# Reading a Minibinder Interface on a YD Repeat-Containing Protein, Swap by Swap

The target is a YD repeat-containing protein, possibly just one domain of it.

Target sequence: MTTEPFEPGTLLYDPATQRVGEYQDTLGRHAMLRPVGGGVEWEADPATLRPPTLDERLRSGVKAANARTGRQV

Starting binder: QNRKKSDERRLRNLKEYFSQNPEILNEMADKYLKKSSAEQALEKFLKKLESIDDLTDDQKELLKQMFEEEIKKKLQ

Here is the predicted structure of the unmutated complex.
Amino acid sequence: MTTEPFEPGTLLYDPATQRVGEYQDTLGRHAMLRPVGGGVEWEADPATLRPPTLDERLRSGVKAANARTGRQV
Amino acid sequence: QNRKKSDERRLRNLKEYFSQNPEILNEMADKYLKKSSAEQALEKFLKKLESIDDLTDDQKELLKQMFEEEIKKKLQ
């Protein structure tokens, strides 16, 4: 239980949600991902996660930066 | 008026994000320069940006400038 499939903080692409997140931990059969820039963590299938392509990182960064305009309370 | 304030915030957030994640543009510059001149690499990047619906012209210009900086560093 001490060996993680990824290092904490590793950027991973979740194809089910089309999102890039930071790996936090694996709980049972689920990986916990955190949105870059903060927000609600979500569960993903660790077997489907992979490092994002550069295109995916670029698009995710734009989406994340633009999503912050009115959501931080 | 609210559009200008929102656009300015989005520009600031965009700059902040890519400054905190410098490897994204750095690695893209590496990838493109491997097979392209500096001018062609920039053009490829700009075409990529045009495919992203949620970018203003100011945001595209910012990302262009940041990408140009990465290219210049690699050519030195």

Every structure and every outcome described here is a model's prediction; none of it was measured in an experiment.

## The middle of helix 1

Round 1 swapped L to D at position 14 and Y to T at position 17, both on the binder's first helix. The double variant was predicted to behave as a badly compromised binder, far below the baseline, which at this point was the starting design. L14 had rested against the target's V62 and A65, and Y17 against its V36 and G61. Neither replacement could be placed reliably. A likely reason is that a charged side chain and a small polar one suit this largely nonpolar patch poorly, though the pair can't be separated.

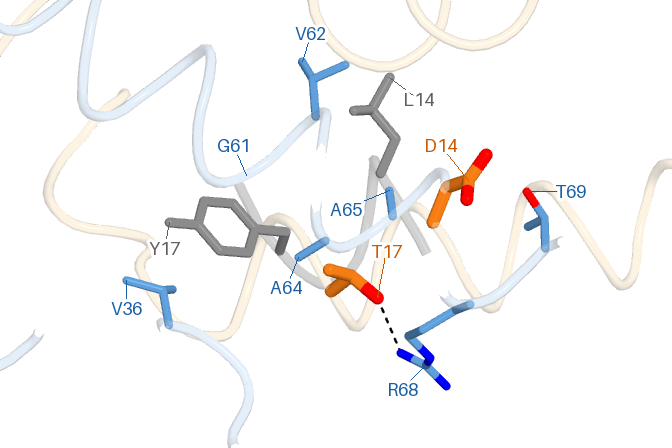
Swaps L to D at position 14 and Y to T at position 17, near V36, G61, V62 and A65 of the target (old side chains gray, new ones orange, target residues blue). The close-ups each come from a single predicted structure, whose polar contacts are dashed; only those that persist from model to model count as bonds in the text.

## Helices 3 and 4, and the loop between them

Round 2 swapped S to D at position 51, at the end of helix 3, and Q to F at position 59, on helix 4. Think of the pair as a predicted downgrade to binding. S51's side chain had hydrogen-bonded to the target's R59; D51 kept only a bond from its backbone. Q59 had hydrogen-bonded to the target's N66, which F59 merely grazed. F59 has no polar group on its side chain to replace that bond, which may be part of the cost, but the two swaps came together.

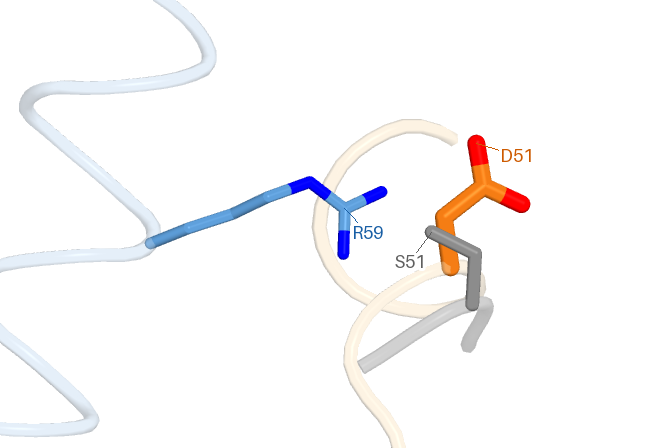
The swap S to D at position 51, beside the target's R59.

Round 3 swapped L to P at position 63, further along helix 4. Predicted affinity stood level with that of the baseline. L63 had only brushed the target's V62, and P63 had no lasting contact, so there was probably little to lose. Small changes elsewhere went both ways: Y17 gained a hydrogen bond to the backbone of the target's R57, while F18 lost its contact with G61. Proline often disrupts helices, so a level binding prediction says nothing about whether the binder would still fold well.

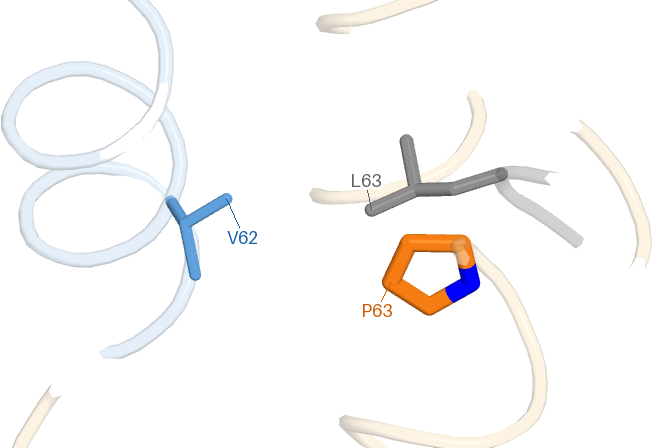
The swap L to P at position 63, near the target's V62.

Round 4 swapped E to I at position 27, on helix 2, and L to Y at position 55, in the loop before helix 4. Against the target, the pair was predicted to be a regression from the baseline. E27 had packed on the target's L54 and formed a salt bridge with R57; I27 held neither contact. Y55 still packed on V62, as L55 had. Losing the charge pairing with R57 is a plausible reason, but a poor fit of the larger Y55 can't be excluded.

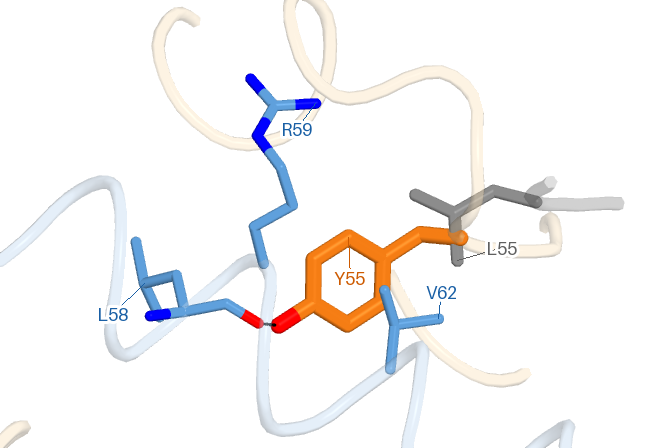
The swap L to Y at position 55, near L58, R59 and V62 of the target.

## The ends of helices 1 and 3

Round 5 swapped R to Q at position 9, near the start of helix 1, and S to T at position 51. For binding to the target, the pair was predicted to be neutral. Q9 still packed on the target's T69, as R9 had. T51 kept the side-chain hydrogen bond to R59 and added one from its backbone. Serine and threonine both carry a hydroxyl group, which probably explains why that contact survived.

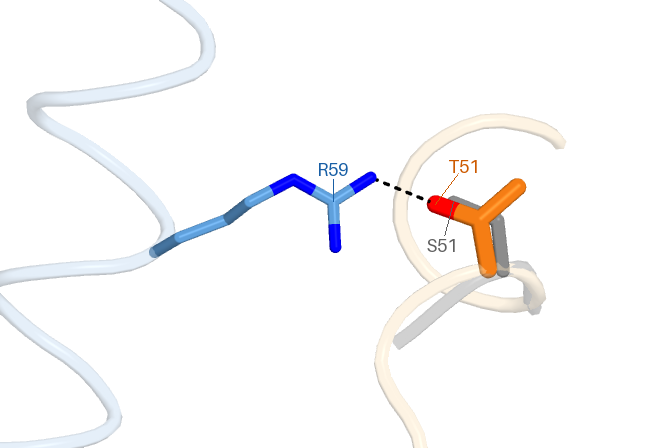
The swap S to T at position 51, beside the target's R59.

Round 6 swapped K to R at position 31, on helix 2, and S to G at position 51. The variant was predicted to behave as a binder equivalent to the baseline. R31 packed on the target's L54, which K31 had only skimmed. G51, with no side chain to offer, lost its contact with R59. The gain may have offset the loss, or neither may matter much.

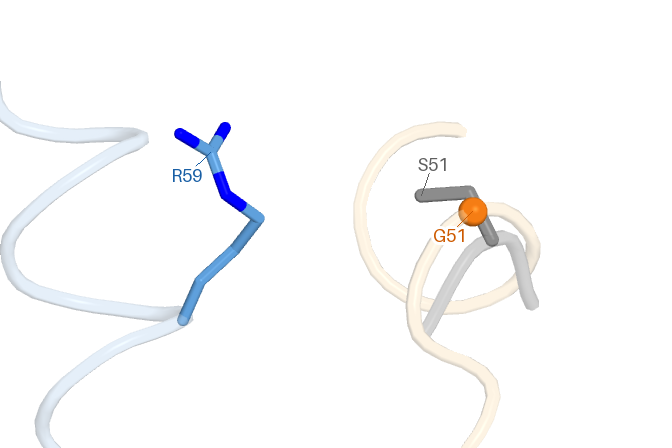
The swap S to G at position 51, beside the target's R59.

Round 7 swapped L to V at position 14 and K to R at position 47, on helix 3. Think of the pair as a predicted neutral edit for binding. V14 lost the packing on the target's V62 and kept only light touches on A65 and N66. Position 47 made no lasting contact before or after. Valine is smaller than leucine but still nonpolar, which may be why the change was tolerated.

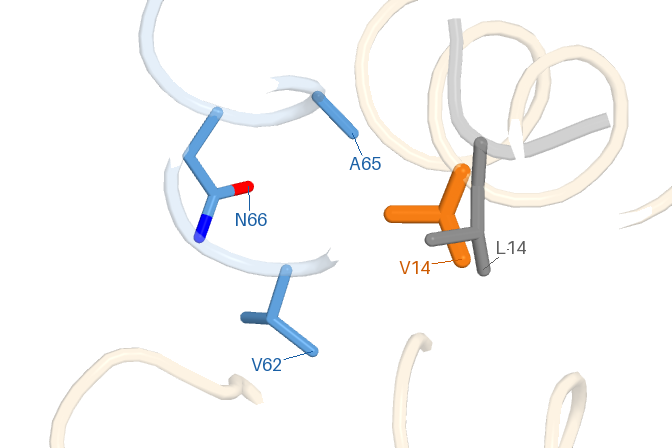
The swap L to V at position 14, near V62, A65 and N66 of the target.

## The turn between helices 1 and 2

Round 8 swapped N to Q at position 21, in the loop joining the first two helices. Predicted affinity stood above that of the baseline, so Q21 was carried forward. N21 had made no lasting contact. Q21 packed on the target's V36 and hydrogen-bonded to R57, and K48 on helix 3 also came to pack on L58. Glutamine has the same amide group as asparagine on a longer side chain, and that extra reach is the likely reason.

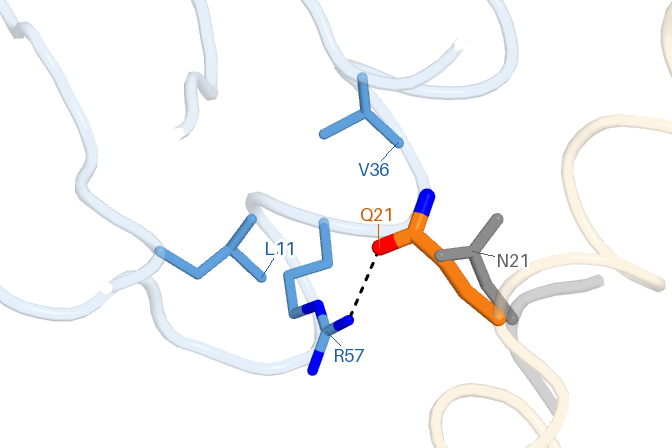
The swap N to Q at position 21, near L11, V36 and R57 of the target.

Round 9 swapped Q to N at position 20, at the end of helix 1, and F to I at position 45, on helix 3. Against the target, the pair was predicted to be a regression from the new baseline. Q20 had brushed the target's G37 and F45 its L58; both light touches disappeared. Isoleucine lacks phenylalanine's aromatic ring, which may matter, but this round can't divide the blame.

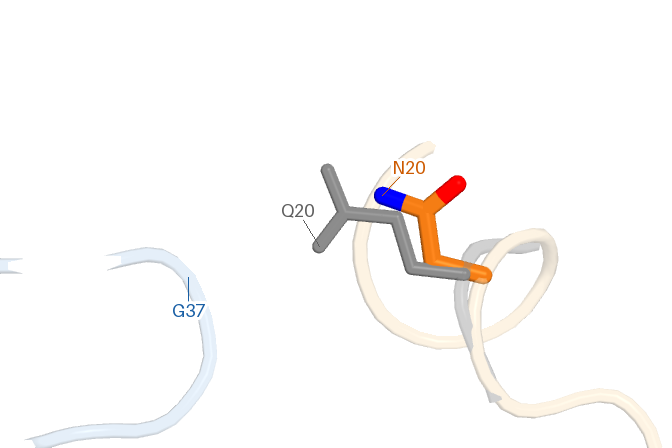
The swap Q to N at position 20, near the target's G37.

Round 10 swapped E to D at position 23, on helix 2. For binding to the target, it was predicted to be neutral. E23 had both packed on the target's R57 and formed a salt bridge with it; D23 kept the salt bridge but not the packing. Both residues are acidic, so the retained negative charge probably explains the level result.

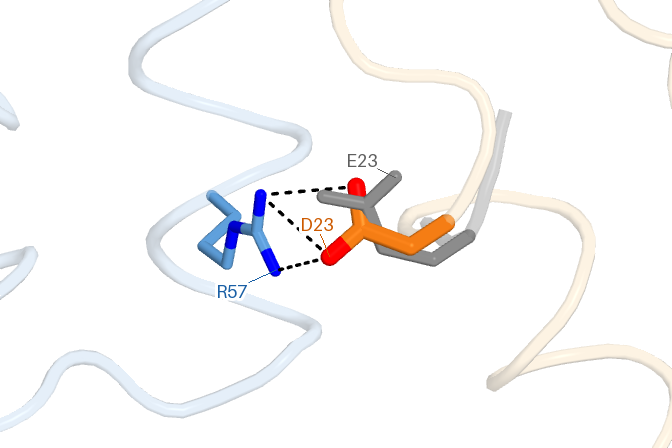
The swap E to D at position 23, beside the target's R57.

## Helix 3 facing L58, and the arginines beside it

Round 11 swapped F to N at position 45. The variant was predicted to behave as a severely compromised binder, far below the baseline. With a single edit, the drop belongs to this position alone. N45 couldn't be placed reliably, whereas F45 had lightly touched the target's L58. Trading a large aromatic side chain for a small polar one is a likely cause, though so faint a contact doesn't by itself explain so large a loss.

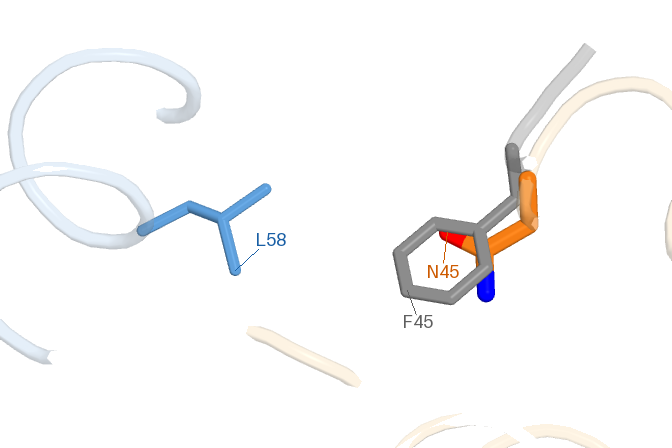
The swap F to N at position 45, near the target's L58.

Round 12 swapped E to A at position 23 and S to N at position 51. Think of the pair as a predicted downgrade to binding. A23 had no charge to pair with the target's R57 and only skimmed it. N51 lost both hydrogen bonds to R59, and Q21's bond to R57 vanished too. The missing negative charge at position 23 is a reasonable suspect, since aspartate had been tolerated there, but N51 may have contributed.

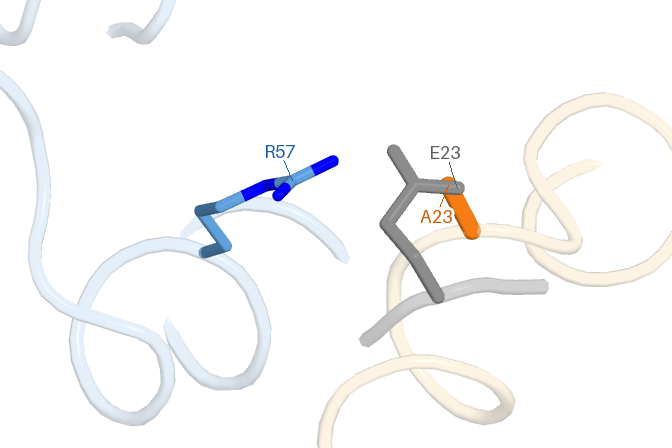
The swap E to A at position 23, beside the target's R57.

## Helix 1 and its neighboring loops

Round 13 swapped R to I at position 9. Predicted affinity stood level with that of the baseline. I9 still packed on the target's T69, and N13 nearby gained a contact with R68. Since Q9 had also been tolerated, the charge at this position seems to matter little.

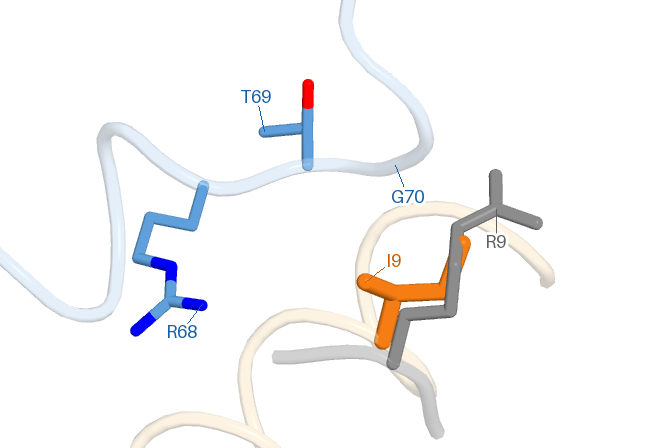
The swap R to I at position 9, near R68, T69 and G70 of the target.

Round 14 swapped Q to N at position 21 and D to L at position 58, on helix 4. Against the target, the pair was predicted to be a regression from the baseline. N21 lost the packing on V36 and the hydrogen bond to R57, consistent with asparagine being too short. Position 58 touched nothing before or after, so any part it played is unexplained.

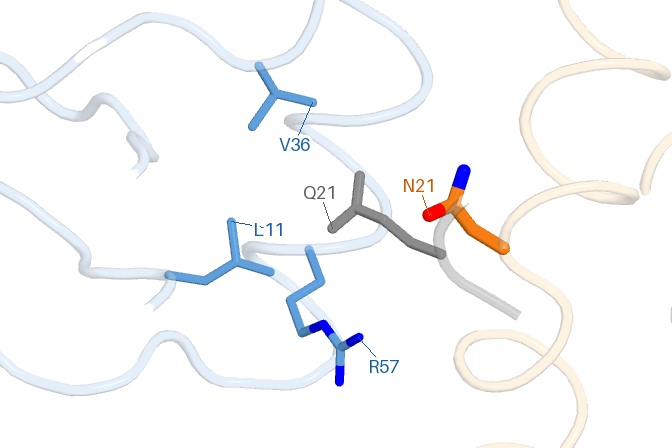
The swap Q to N at position 21, near L11, V36 and R57 of the target.

Round 15 swapped F to S at position 18, on helix 1, and I to W at position 52, in the loop after helix 3. For binding to the target, the pair was predicted to be detrimental. S18 lost F18's packing on the target's L58 and G61. W52 kept L58 and R59 but lost V62, and the whole binder shifted its pose. A small polar serine can't fill the space of a phenylalanine, though the bulky tryptophan may equally have caused the shift.

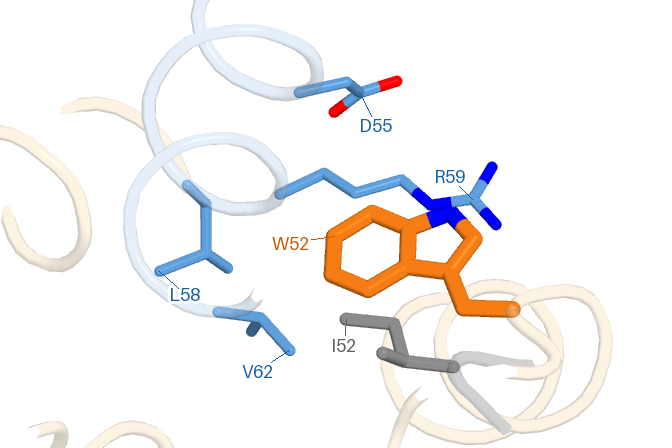
The swap I to W at position 52, near D55, L58, R59 and V62 of the target.

Round 16 swapped L to Y at position 14 and I to N at position 52. The variant was predicted to behave as a badly compromised binder, far below the baseline. Neither new side chain could be placed reliably. L14 had packed on the target's V62 and A65, and I52 on L58, R59 and V62. Extra bulk at 14 and a polar group at 52 both look unsuited to these surfaces, but their effects can't be told apart.

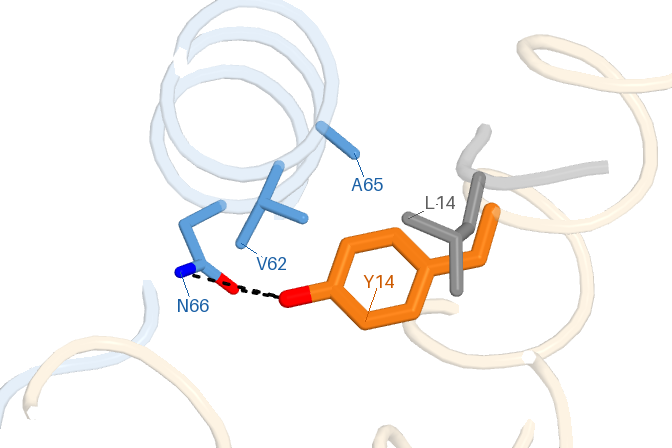
The swap L to Y at position 14, near V62, A65 and N66 of the target.

## Helix 2 over L54

Round 17 swapped E to G at position 27 and M to W at position 28. Think of the pair as a predicted upgrade to binding, and both swaps were carried forward. G27 merely grazed the target's L54, where E27 had packed. W28 kept M28's packing on L54 and L58, added D55, and formed a side-chain hydrogen bond to the backbone of L54. Tryptophan's large aromatic surface is a likely contributor, although G27 was never tested without it. One possible drawback was that K48 now sat close to R59, which is also positive.

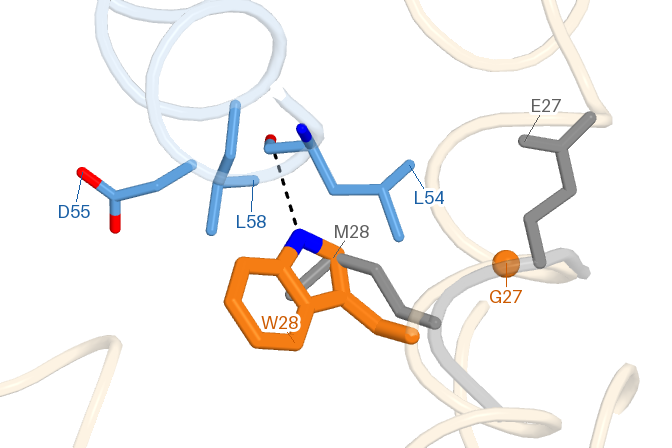
Swaps E to G at position 27 and M to W at position 28, near L54, D55 and L58 of the target.

## The loop leading into helix 4

Round 18 swapped L to I at position 55 and D to N at position 58. Predicted affinity stood above that of the baseline, and both swaps were kept. I55 packed on the target's V62 just as L55 had, and position 58 still made no lasting contact. Elsewhere, F45 firmed up its packing on L58 while F18 lost V62. These contacts don't clearly explain the gain, and the two swaps can't be credited separately.

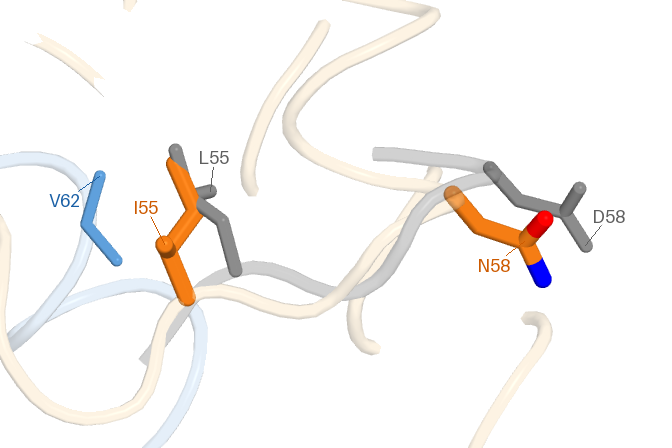
Swaps L to I at position 55 and D to N at position 58, near the target's V62.

## The final design

The best design overall carries Q21, G27, W28, I55 and N58, and it was predicted to bind far better than the starting one.

Final binder: QNRKKSDERRLRNLKEYFSQQPEILNGWADKYLKKSSAEQALEKFLKKLESIDDITDNQKELLKQMFEEEIKKKLQ

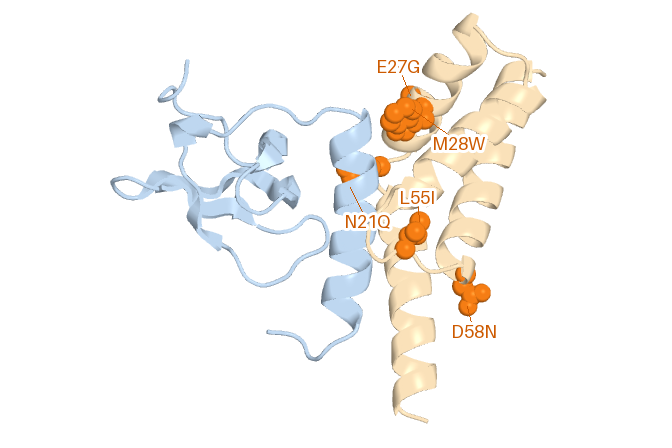
The whole final complex, with the target in pale blue, the binder in pale orange, and the side chains that differ from the start as orange spheres.

## What this target wants from a binder

The predictions favor a nonpolar core facing the target's L54, L58, V62 and A65. In the final design, L14, F18, W28, F45, I52 and I55 supply it. Position 14 accepted valine, but the variants with aspartate or tyrosine there fell far, each alongside a second swap. Position 45 gives the clearest warning: asparagine alone was enough for a large predicted loss. Small or polar replacements at 18 and 52 are also best avoided, with less certainty because they were never tested alone.

Around that core, the target's R57 favors an acidic residue at position 23, where aspartate did as well as glutamate, and a glutamine at 21, long enough to reach it. A broad aromatic at 28 looks favorable over L54, as tested together with glycine at 27.

Other positions appear forgiving. Position 9 took glutamine or isoleucine, and 51 took threonine or glycine, so its side-chain bond to R59 seems dispensable. Aspartate and asparagine at 51 appeared only in weaker pairs, which leaves their own effect open.